Nanobody substitutions against the Jiella head-tail adaptor protein

The starting design is a nanobody that sits on a head-tail adaptor protein from Jiella, mainly through CDR2. It covers part of the target's strands and a neighbouring loop and helix. All structures and outcomes here are computed predictions, and none comes from an experiment.

Target: MAEAGLLNERIAFDEKVATQGEGGGTVSGFAEQFVVAARRRYLRGGEGVQAARLEGRQPVVLTIRRSSQSQGITPEWRARDARSGVVYEIRSVEPSEDRRDLDLLCEVENP

Starting design: DVQLQASGGGSVQAGGSLRLSCVASQNISRFNVMGWYRQVPGSQRERVALIFYDYTFYAGSVEGRFTISRDNAKNSIYLQMNNLKPEDSAVYYCRASNGTDYWGQGTQVTVSS

Predicted complex (target, then binder):
Amino acid sequence: MAEAGLLNERIAFDEKVATQGEGGGTVSGFAEQFVVAARRRYLRGGEGVQAARLEGRQPVVLTIRRSSQSQGITPEWRARDARSGVVYEIRSVEPSEDRRDLDLLCEVENP
Amino acid sequence: DVQLQASGGGSVQAGGSLRLSCVASQNISRFNVMGWYRQVPGSQRERVALIFYDYTFYAGSVEGRFTISRDNAKNSIYLQMNNLKPEDSAVYYCRASNGTDYWGQGTQVTVSS
Repeated sequence: MAEAGLLNERIAFDEKVATQGEGGGTVSGFAEQFVVAARRRYLRGGEGVQAARLEGRQPVVLTIRRSSQSQGITPEWRARDARSGVVYEIRSVEPSEDRRDLDLLCEVENP
Repeated sequence: DVQLQASGGGSVQAGGSLRLSCVASQNISRFNVMGWYRQVPGSQRERVALIFYDYTFYAGSVEGRFTISRDNAKNSIYLQMNNLKPEDSAVYYCRASNGTDYWGQGTQVTVSS
């Protein structure tokens, strides 16, 4: 599906984890699991996308290779641009037809 | 609290057409992911078609033959299936999501050669 030359972005994937705080309670956080090359495509057309952008949400599709690392990604994780720190909220994880890639349907809430 | 009701399945000869419908109990504009999935016994459920905002995504095996659409006024999504093949036989499920997944009960499609 995606050619290697089109995977120009570096995206970190952070797992949502619970850790024990100093008071013994549970604290939710994120732990980086891996960083991979990704293709990023901002969705720009259509009335639905325009409405989302007015509400401060930017729909984005991230495409990565399917691997033993990426098969564990769920919508409870987050994706993050490794260079800029921009966080992508994952709404759906979709395999490609040939099953070599994953398409991550995401939103950025502070575009 | 959201219910999805799929219909429109049936038996058809290869080369034929069917239109699946999925009606939601609430306004579908609240979902940012809507789609159709299918499953045959013994296999994993697979995506057939999906709408994310105004964009559509198709499995390669159905691209050019199937069309997903939605009608917000009728709280419905549709799957128009043309040039059906025996390998398209499956139970078809509709899905809607806003972070929480809601699934229809499924509708059987059977394509005979």

Numbering is sequential along each chain, without an antibody scheme. In the binder's CDR2, Leu50, Phe52 and Tyr53 lie against the target's surface, while Asp54 and Tyr55 hydrogen-bond to its backbone. The binder's Val33 (CDR1) touches target Ser92, and its Tyr37 (framework) and Arg95 (CDR3) engage target Glu94. Each candidate is built on and compared with the template, the best design so far.

1. The Y53I/R95E variant is predicted to be a worse binder than the template. No reliable pose emerges. Isoleucine cannot make Tyr53's hydrogen bonds to target Arg57 and Glu107, and glutamate replaces Arg95's salt bridge to target Glu94 with a like charge. Either could be responsible.

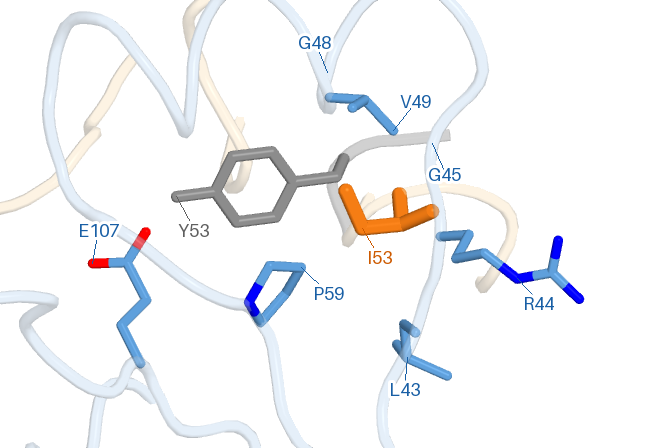
Y53I near target Gly48, Val49, Pro59 and Glu107, with the old side chain gray, the new one orange and target residues blue. Throughout, dashed lines are the polar contacts of just the one model drawn; some don't hold up in repeat predictions, and the text doesn't count them.

2. With F52Y/Y53R, the binder is predicted to hold the target far more loosely. Its placement is uncertain. Phe52 normally rests on target Leu43, Pro59 and Leu105, a hydrophobic patch that may not welcome a hydroxyl, and arginine at 53 would bring positive charge near target Arg57.

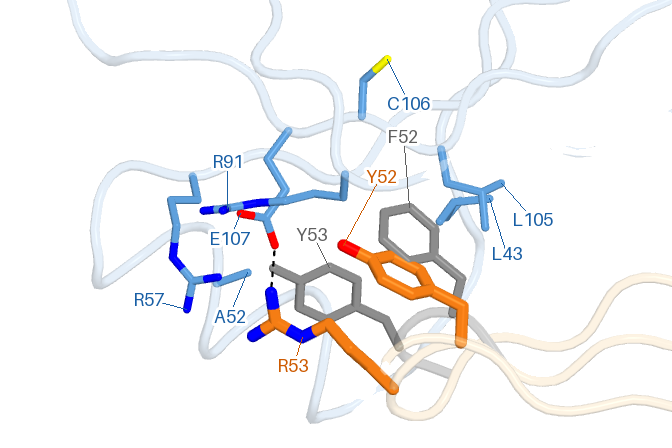
F52Y/Y53R near target Leu43, Arg57, Leu105 and Glu107.

3. The modelled interaction of F52R/D54L loses a great deal of strength. There is no dependable pose. Plausibly the hydrophobic patch cannot accommodate a charge at 52, and leucine lacks the carboxylate with which Asp54 can bond to the backbone of target Glu47 and Gly48.

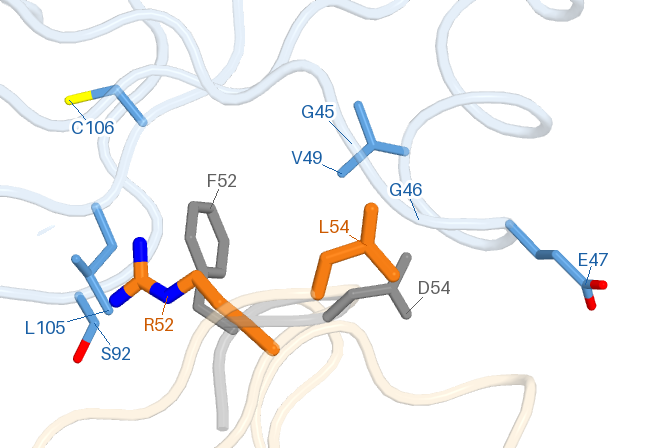
F52R/D54L, overlaid on the template's pose, near target Gly46, Glu47 and Leu105.

4. Predicted binding strength for Y53A is lower than for the template. The model cannot place this candidate with confidence. As a lone substitution, it shows that Tyr53 matters, probably because a methyl group replaces neither its hydrogen bonds nor its ring's contact with target Gly48, Val49, Ala52 and Pro59.

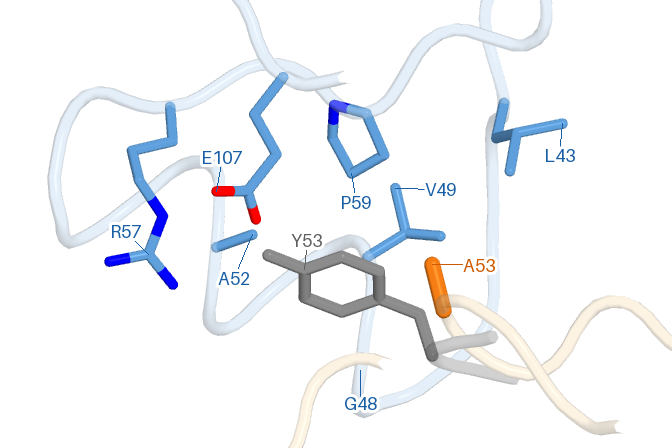
Y53A near target Gly48, Val49, Ala52 and Pro59.

5. Y53K/R95S shifts predicted binding very unfavorably. Again no pose is trustworthy. Lysine offers length without the flat ring of Tyr53, and serine cannot supply Arg95's charge pairing with target Glu94.

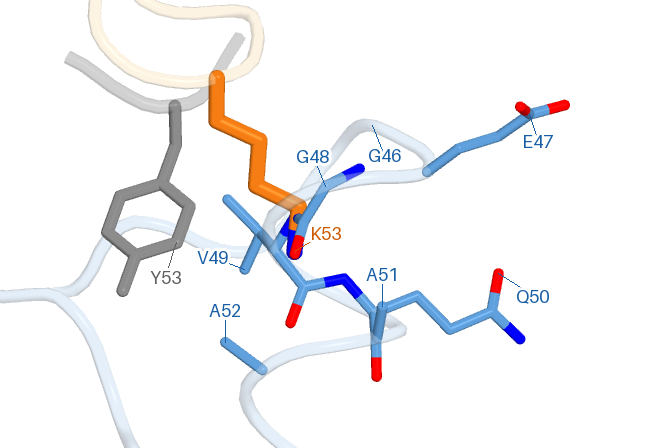
Y53K, overlaid on the template's pose, near target Gly48, Val49 and Ala52.

6. The N32Y/S97T variant is predicted to be a better binder than the template. In CDR1, Asn32 only grazes target Arg91 and Glu107, whereas the larger Tyr32 lies against Arg91. In CDR3, Ser97 has no lasting contact and Thr97 just brushes Arg91. The binder's Val33 and Phe57 also reach target Leu105 and Val61, respectively, and its framework Arg47 forms a salt bridge with target Asp103. The gain may reflect this broader fit, and both substitutions enter the template.

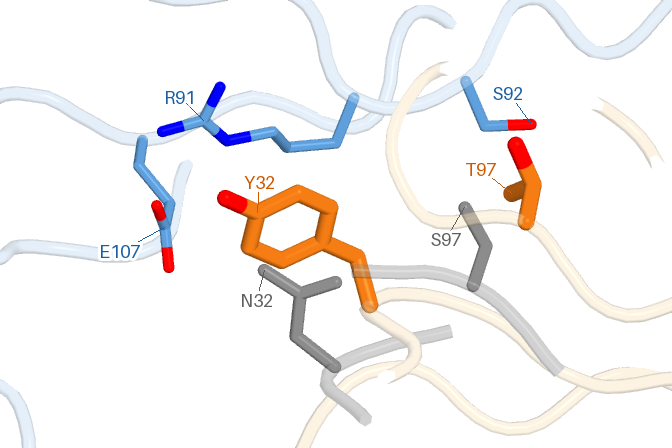
N32Y/S97T near target Arg91, Ser92 and Glu107.

7. With Y55F/R95G, the binder is expected to bind much more loosely. Phe55 still touches target Leu43 and Val49 but loses Tyr55's hydrogen bonds to the backbone of target Arg44 and Gly45. Gly95 gives up both the hydrogen bond to target Ser92 and the salt bridge to Glu94. This candidate cannot separate the two losses.

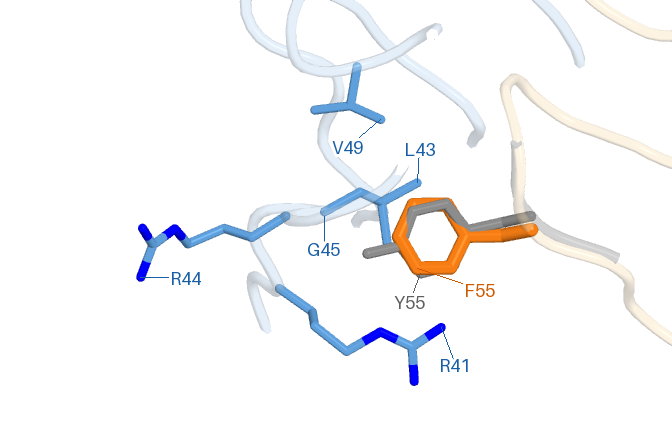
Y55F near target Leu43, Arg44, Gly45 and Val49.

8. The modelled interaction of D54E/Y55L gains strength over the template. Glu54 keeps the hydrogen bonds to the backbone of target Glu47 and Gly48, though not Val49. These residues begin a helix, where exposed backbone NH groups typically suit a carboxylate. Leu55 trades tyrosine's backbone bonds for contact with target Arg41 and Leu43. The binder's Arg47 moves from target Asp103 to Glu94 and the Pro95 backbone, while its Tyr37 releases Glu94.

Both substitutions are carried forward, with the credit unassigned. Since the bonds of Tyr55 can be spared here, losing Arg95 becomes the likelier problem in candidate 7.

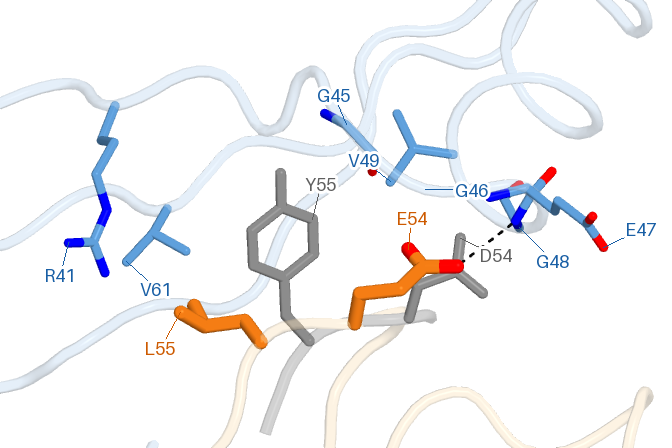
D54E/Y55L near target Arg41, Gly46, Glu47 and Gly48.

9. Predicted binding strength for Y32K is higher than for the template. Like Tyr32, lysine lies against target Arg91 and Glu107, but it adds a salt bridge to Glu107. That probably outweighs its closeness to the positive target Arg57. The binder's Glu54 also bonds to the backbone of target Val49, while Tyr53 loses its bond to Arg57 and its contact with Leu43. Lys32 joins the template.

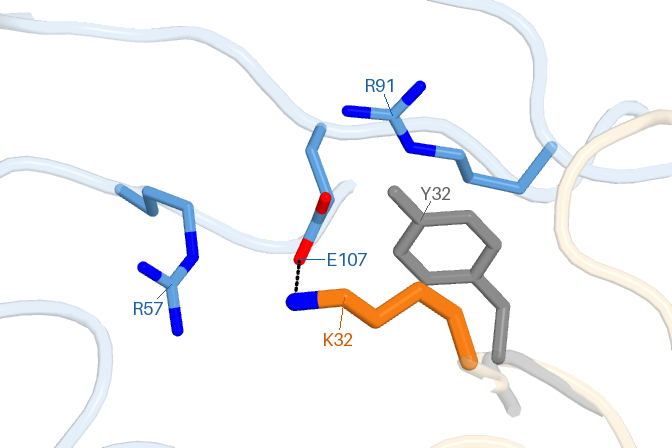
Y32K near target Arg57, Arg91 and Glu107.

10. F52A/F57D shifts computed binding very unfavorably. No convincing pose remains. Both CDR2 rings normally touch target Leu105, and Phe52 also covers Leu43, Pro59 and Val61. Alanine would leave this patch exposed, and aspartate would put negative charge near target Asp103.

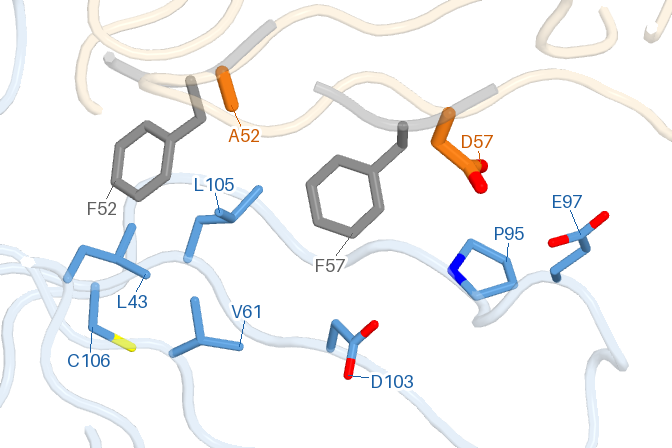
F52A/F57D near target Leu43, Val61, Asp103 and Leu105.

11. The L50T variant is predicted to be a worse binder than the template. Thr50 keeps leucine's contact with target Glu94 and even adds a hydrogen bond to it. However, the binder's Gly60 and Glu54 lose their bonds to target Glu97 and Val49, respectively, and its Glu63 comes near the like-charged Glu97. A smaller, polar side chain may seat the binder less well.

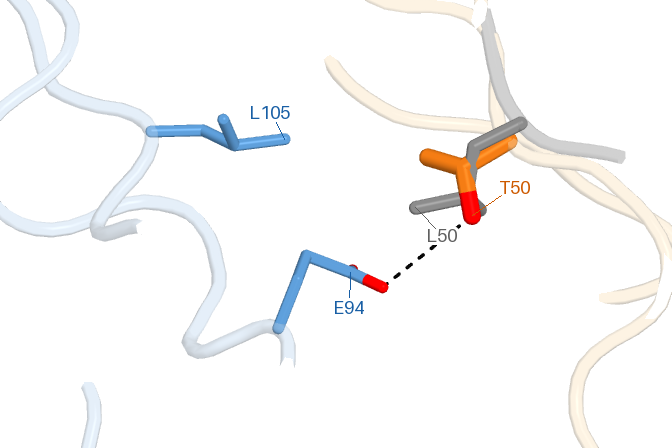
L50T near target Glu94 and Leu105.

12. With F52W/N98E, the binder is predicted to bind far more loosely. Trp52 remains on the hydrophobic patch, exchanging target Val61 for Val60 and Cys106. In CDR3, Asn98 only skims target Arg91, and Glu98 makes no lasting contact. The contacts do not explain so large a drop.

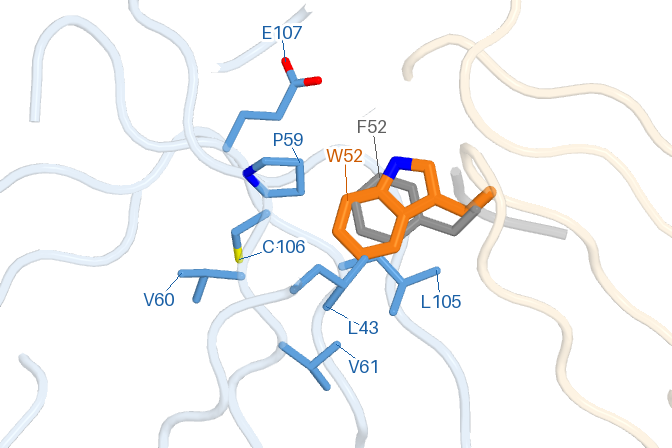
F52W near target Leu43, Pro59, Val60, Leu105 and Cys106.

13. The modelled interaction of F52W/E54H loses much of the template's strength. Trp52 keeps phenylalanine's contacts and adds target Val60 and Cys106, but the neighbouring Tyr53 no longer rests against target Glu107. His54 bonds to the backbone of target Arg44 and Gly45 instead of the helix start. Both tryptophan candidates fare poorly, which suggests an oversized ring, although neither tests it alone.

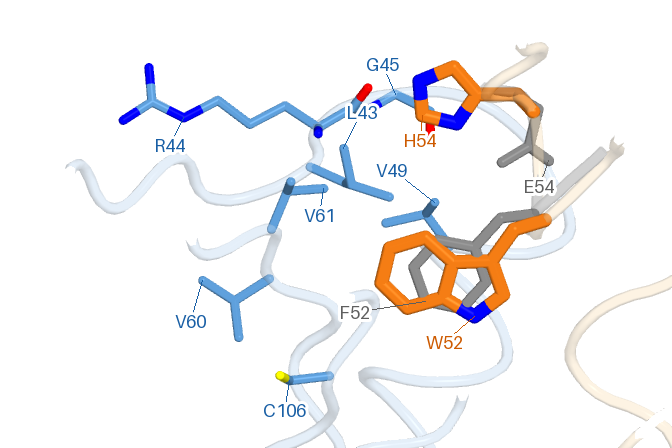
F52W/E54H near target Leu43, Arg44, Gly45 and Val60.

14. Predicted binding strength for Y53R/A59S is far lower than for the template. The pose is unreliable. Ala59 in CDR2 has only a faint contact with target Glu97, so suspicion falls on the loss of the Tyr53 ring, as in candidate 2.

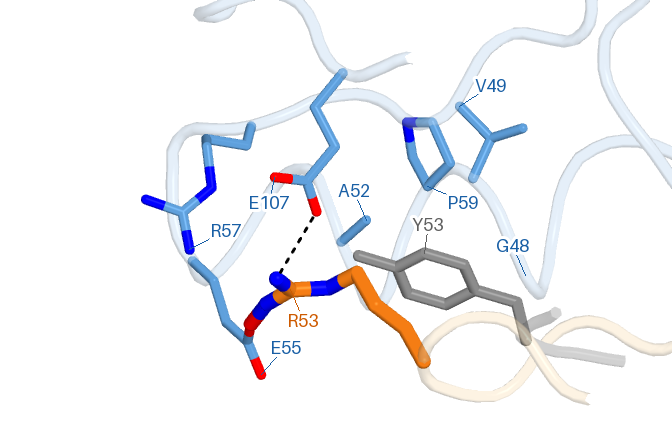
Y53R near target Val49, Arg57, Pro59 and Glu107.

15. L50Y/E54R leaves predicted binding about where it was. Tyr50 keeps the contact with target Glu94 and extends to Leu105, while the binder's Phe57 moves from Leu105 to Glu97. Arg54 abandons the helix start and bonds to the backbone of target Arg44. A gain may offset a loss, but an acid at 54 is evidently not indispensable. The template stays unchanged.

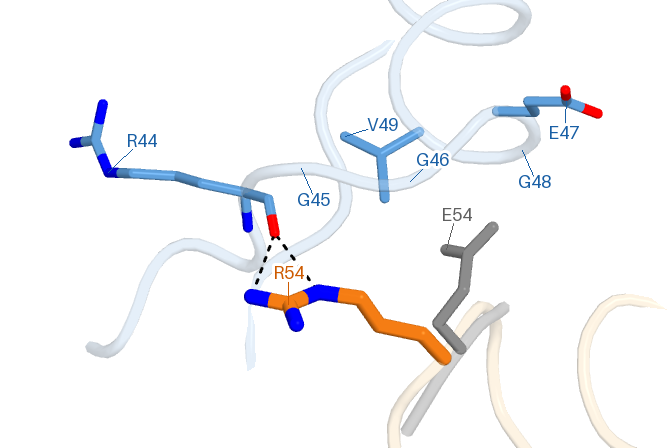
E54R near target Arg44, Gly46, Glu47 and Gly48.

16. The F57M variant is predicted to be about as good a binder as the template. Met57 gives up phenylalanine's contact with target Leu105 and only brushes Asp103. The binder's Leu50 takes over that contact, which may explain the tolerance. The template keeps Phe57.

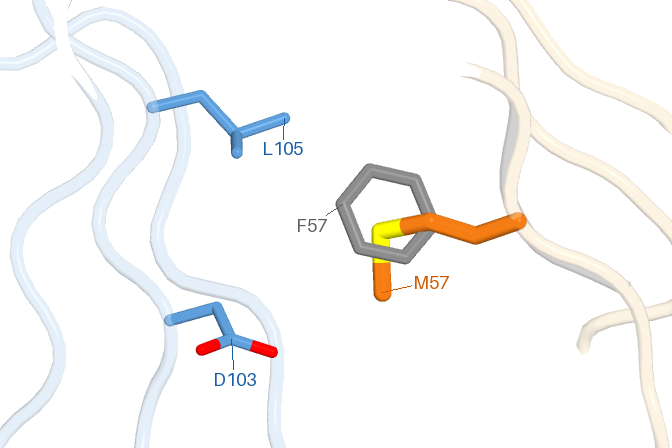
F57M near target Asp103 and Leu105.

17. With Y53Q/F57W, the binder is expected to bind far more loosely. The model finds no reliable placement. Glutamine can form hydrogen bonds but lacks Tyr53's broad face against target Val49 and Pro59, and tryptophan adds bulk where Phe57 meets target Leu105.

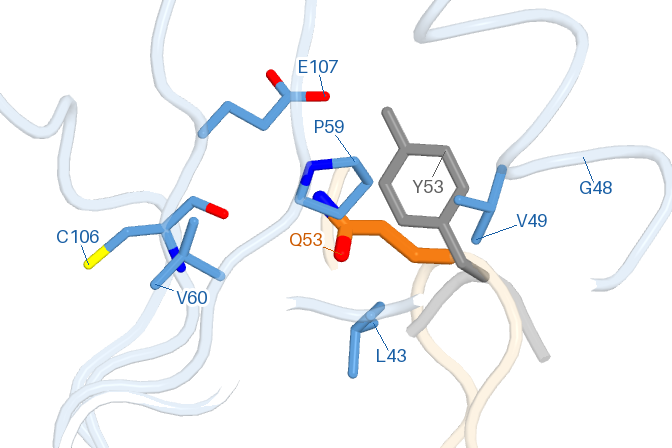
Y53Q, overlaid on the template's pose, near target Val49, Pro59 and Glu107.

18. The modelled interaction of E54K/L55I loses a great deal of strength. Lys54 drops all of glutamate's backbone bonds and only grazes target Gly48. Ile55 touches target Leu43 as leucine does, but Tyr53 slips off target Gly48 and Val49. Positive charge alone is a poor explanation given candidate 15. Unlike arginine, however, lysine finds no replacement bond, and the branching of isoleucine may also disturb CDR2.

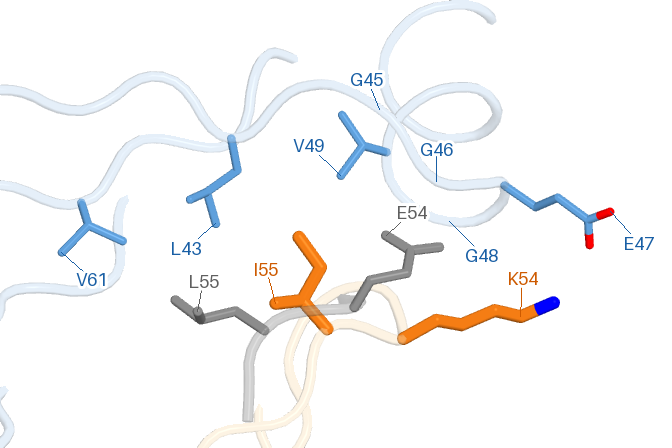
E54K/L55I near target Leu43, Glu47, Gly48 and Val49.

19. Predicted binding strength for L50Y/Y53I is lower than for the template. Tyr50 again adds target Leu105 to its Glu94 contact. Ile53 still touches target Gly48, Val49 and Pro59 but reaches neither Ala52 nor Glu107, so tyrosine's hydrogen bond is gone. Because L50Y is tolerated in candidate 15, Y53I is the likelier cause.

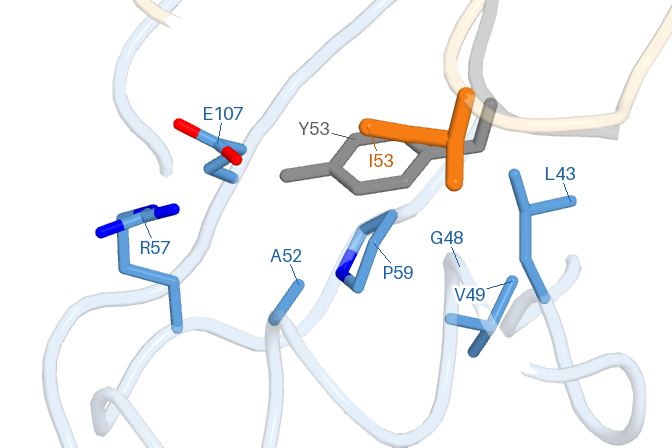
Y53I near target Gly48, Val49, Pro59 and Glu107.

The best design overall is candidate 9, which carries N32K/D54E/Y55L/S97T relative to the start. It is predicted to bind far better than the starting design, and its interface is modelled with confidence.

Final design: DVQLQASGGGSVQAGGSLRLSCVASQNISRFKVMGWYRQVPGSQRERVALIFYELTFYAGSVEGRFTISRDNAKNSIYLQMNNLKPEDSAVYYCRATNGTDYWGQGTQVTVSS

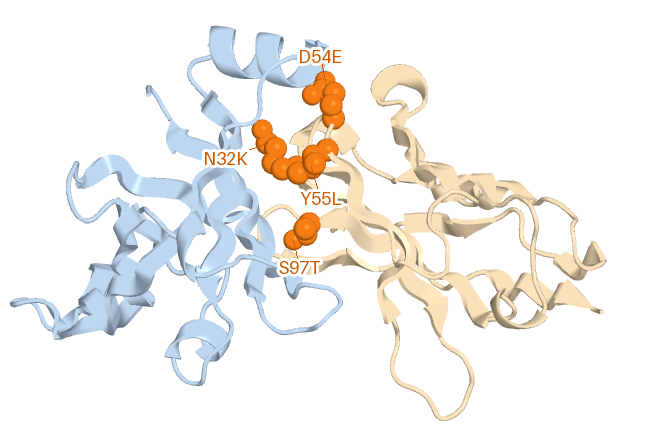
The final complex, with the target pale blue, the binder pale orange and side chains that differ from the start as orange spheres.

For this target, the predictions favor an aromatic pair in the binder's CDR2: Phe52 on the hydrophobic patch of target Leu43, Pro59, Val61 and Leu105, and Tyr53 against the helix with a hydrogen bond to target Glu107. Every candidate that replaces either fares worse, though only position 53 is tested alone.

Around that pair, the predictions favor binder Lys32 beside target Glu107, and binder Arg47 and Arg95 beside target Glu94. Glutamate at binder position 54 suits the helix start, with leucine at 55 on target Leu43. Position 50 appears to want a sizeable, largely hydrophobic side chain, and 57 accepts phenylalanine or methionine. The predictions argue against replacing either central ring, removing Arg95, putting threonine at 50, or leaving position 54 without a backbone partner.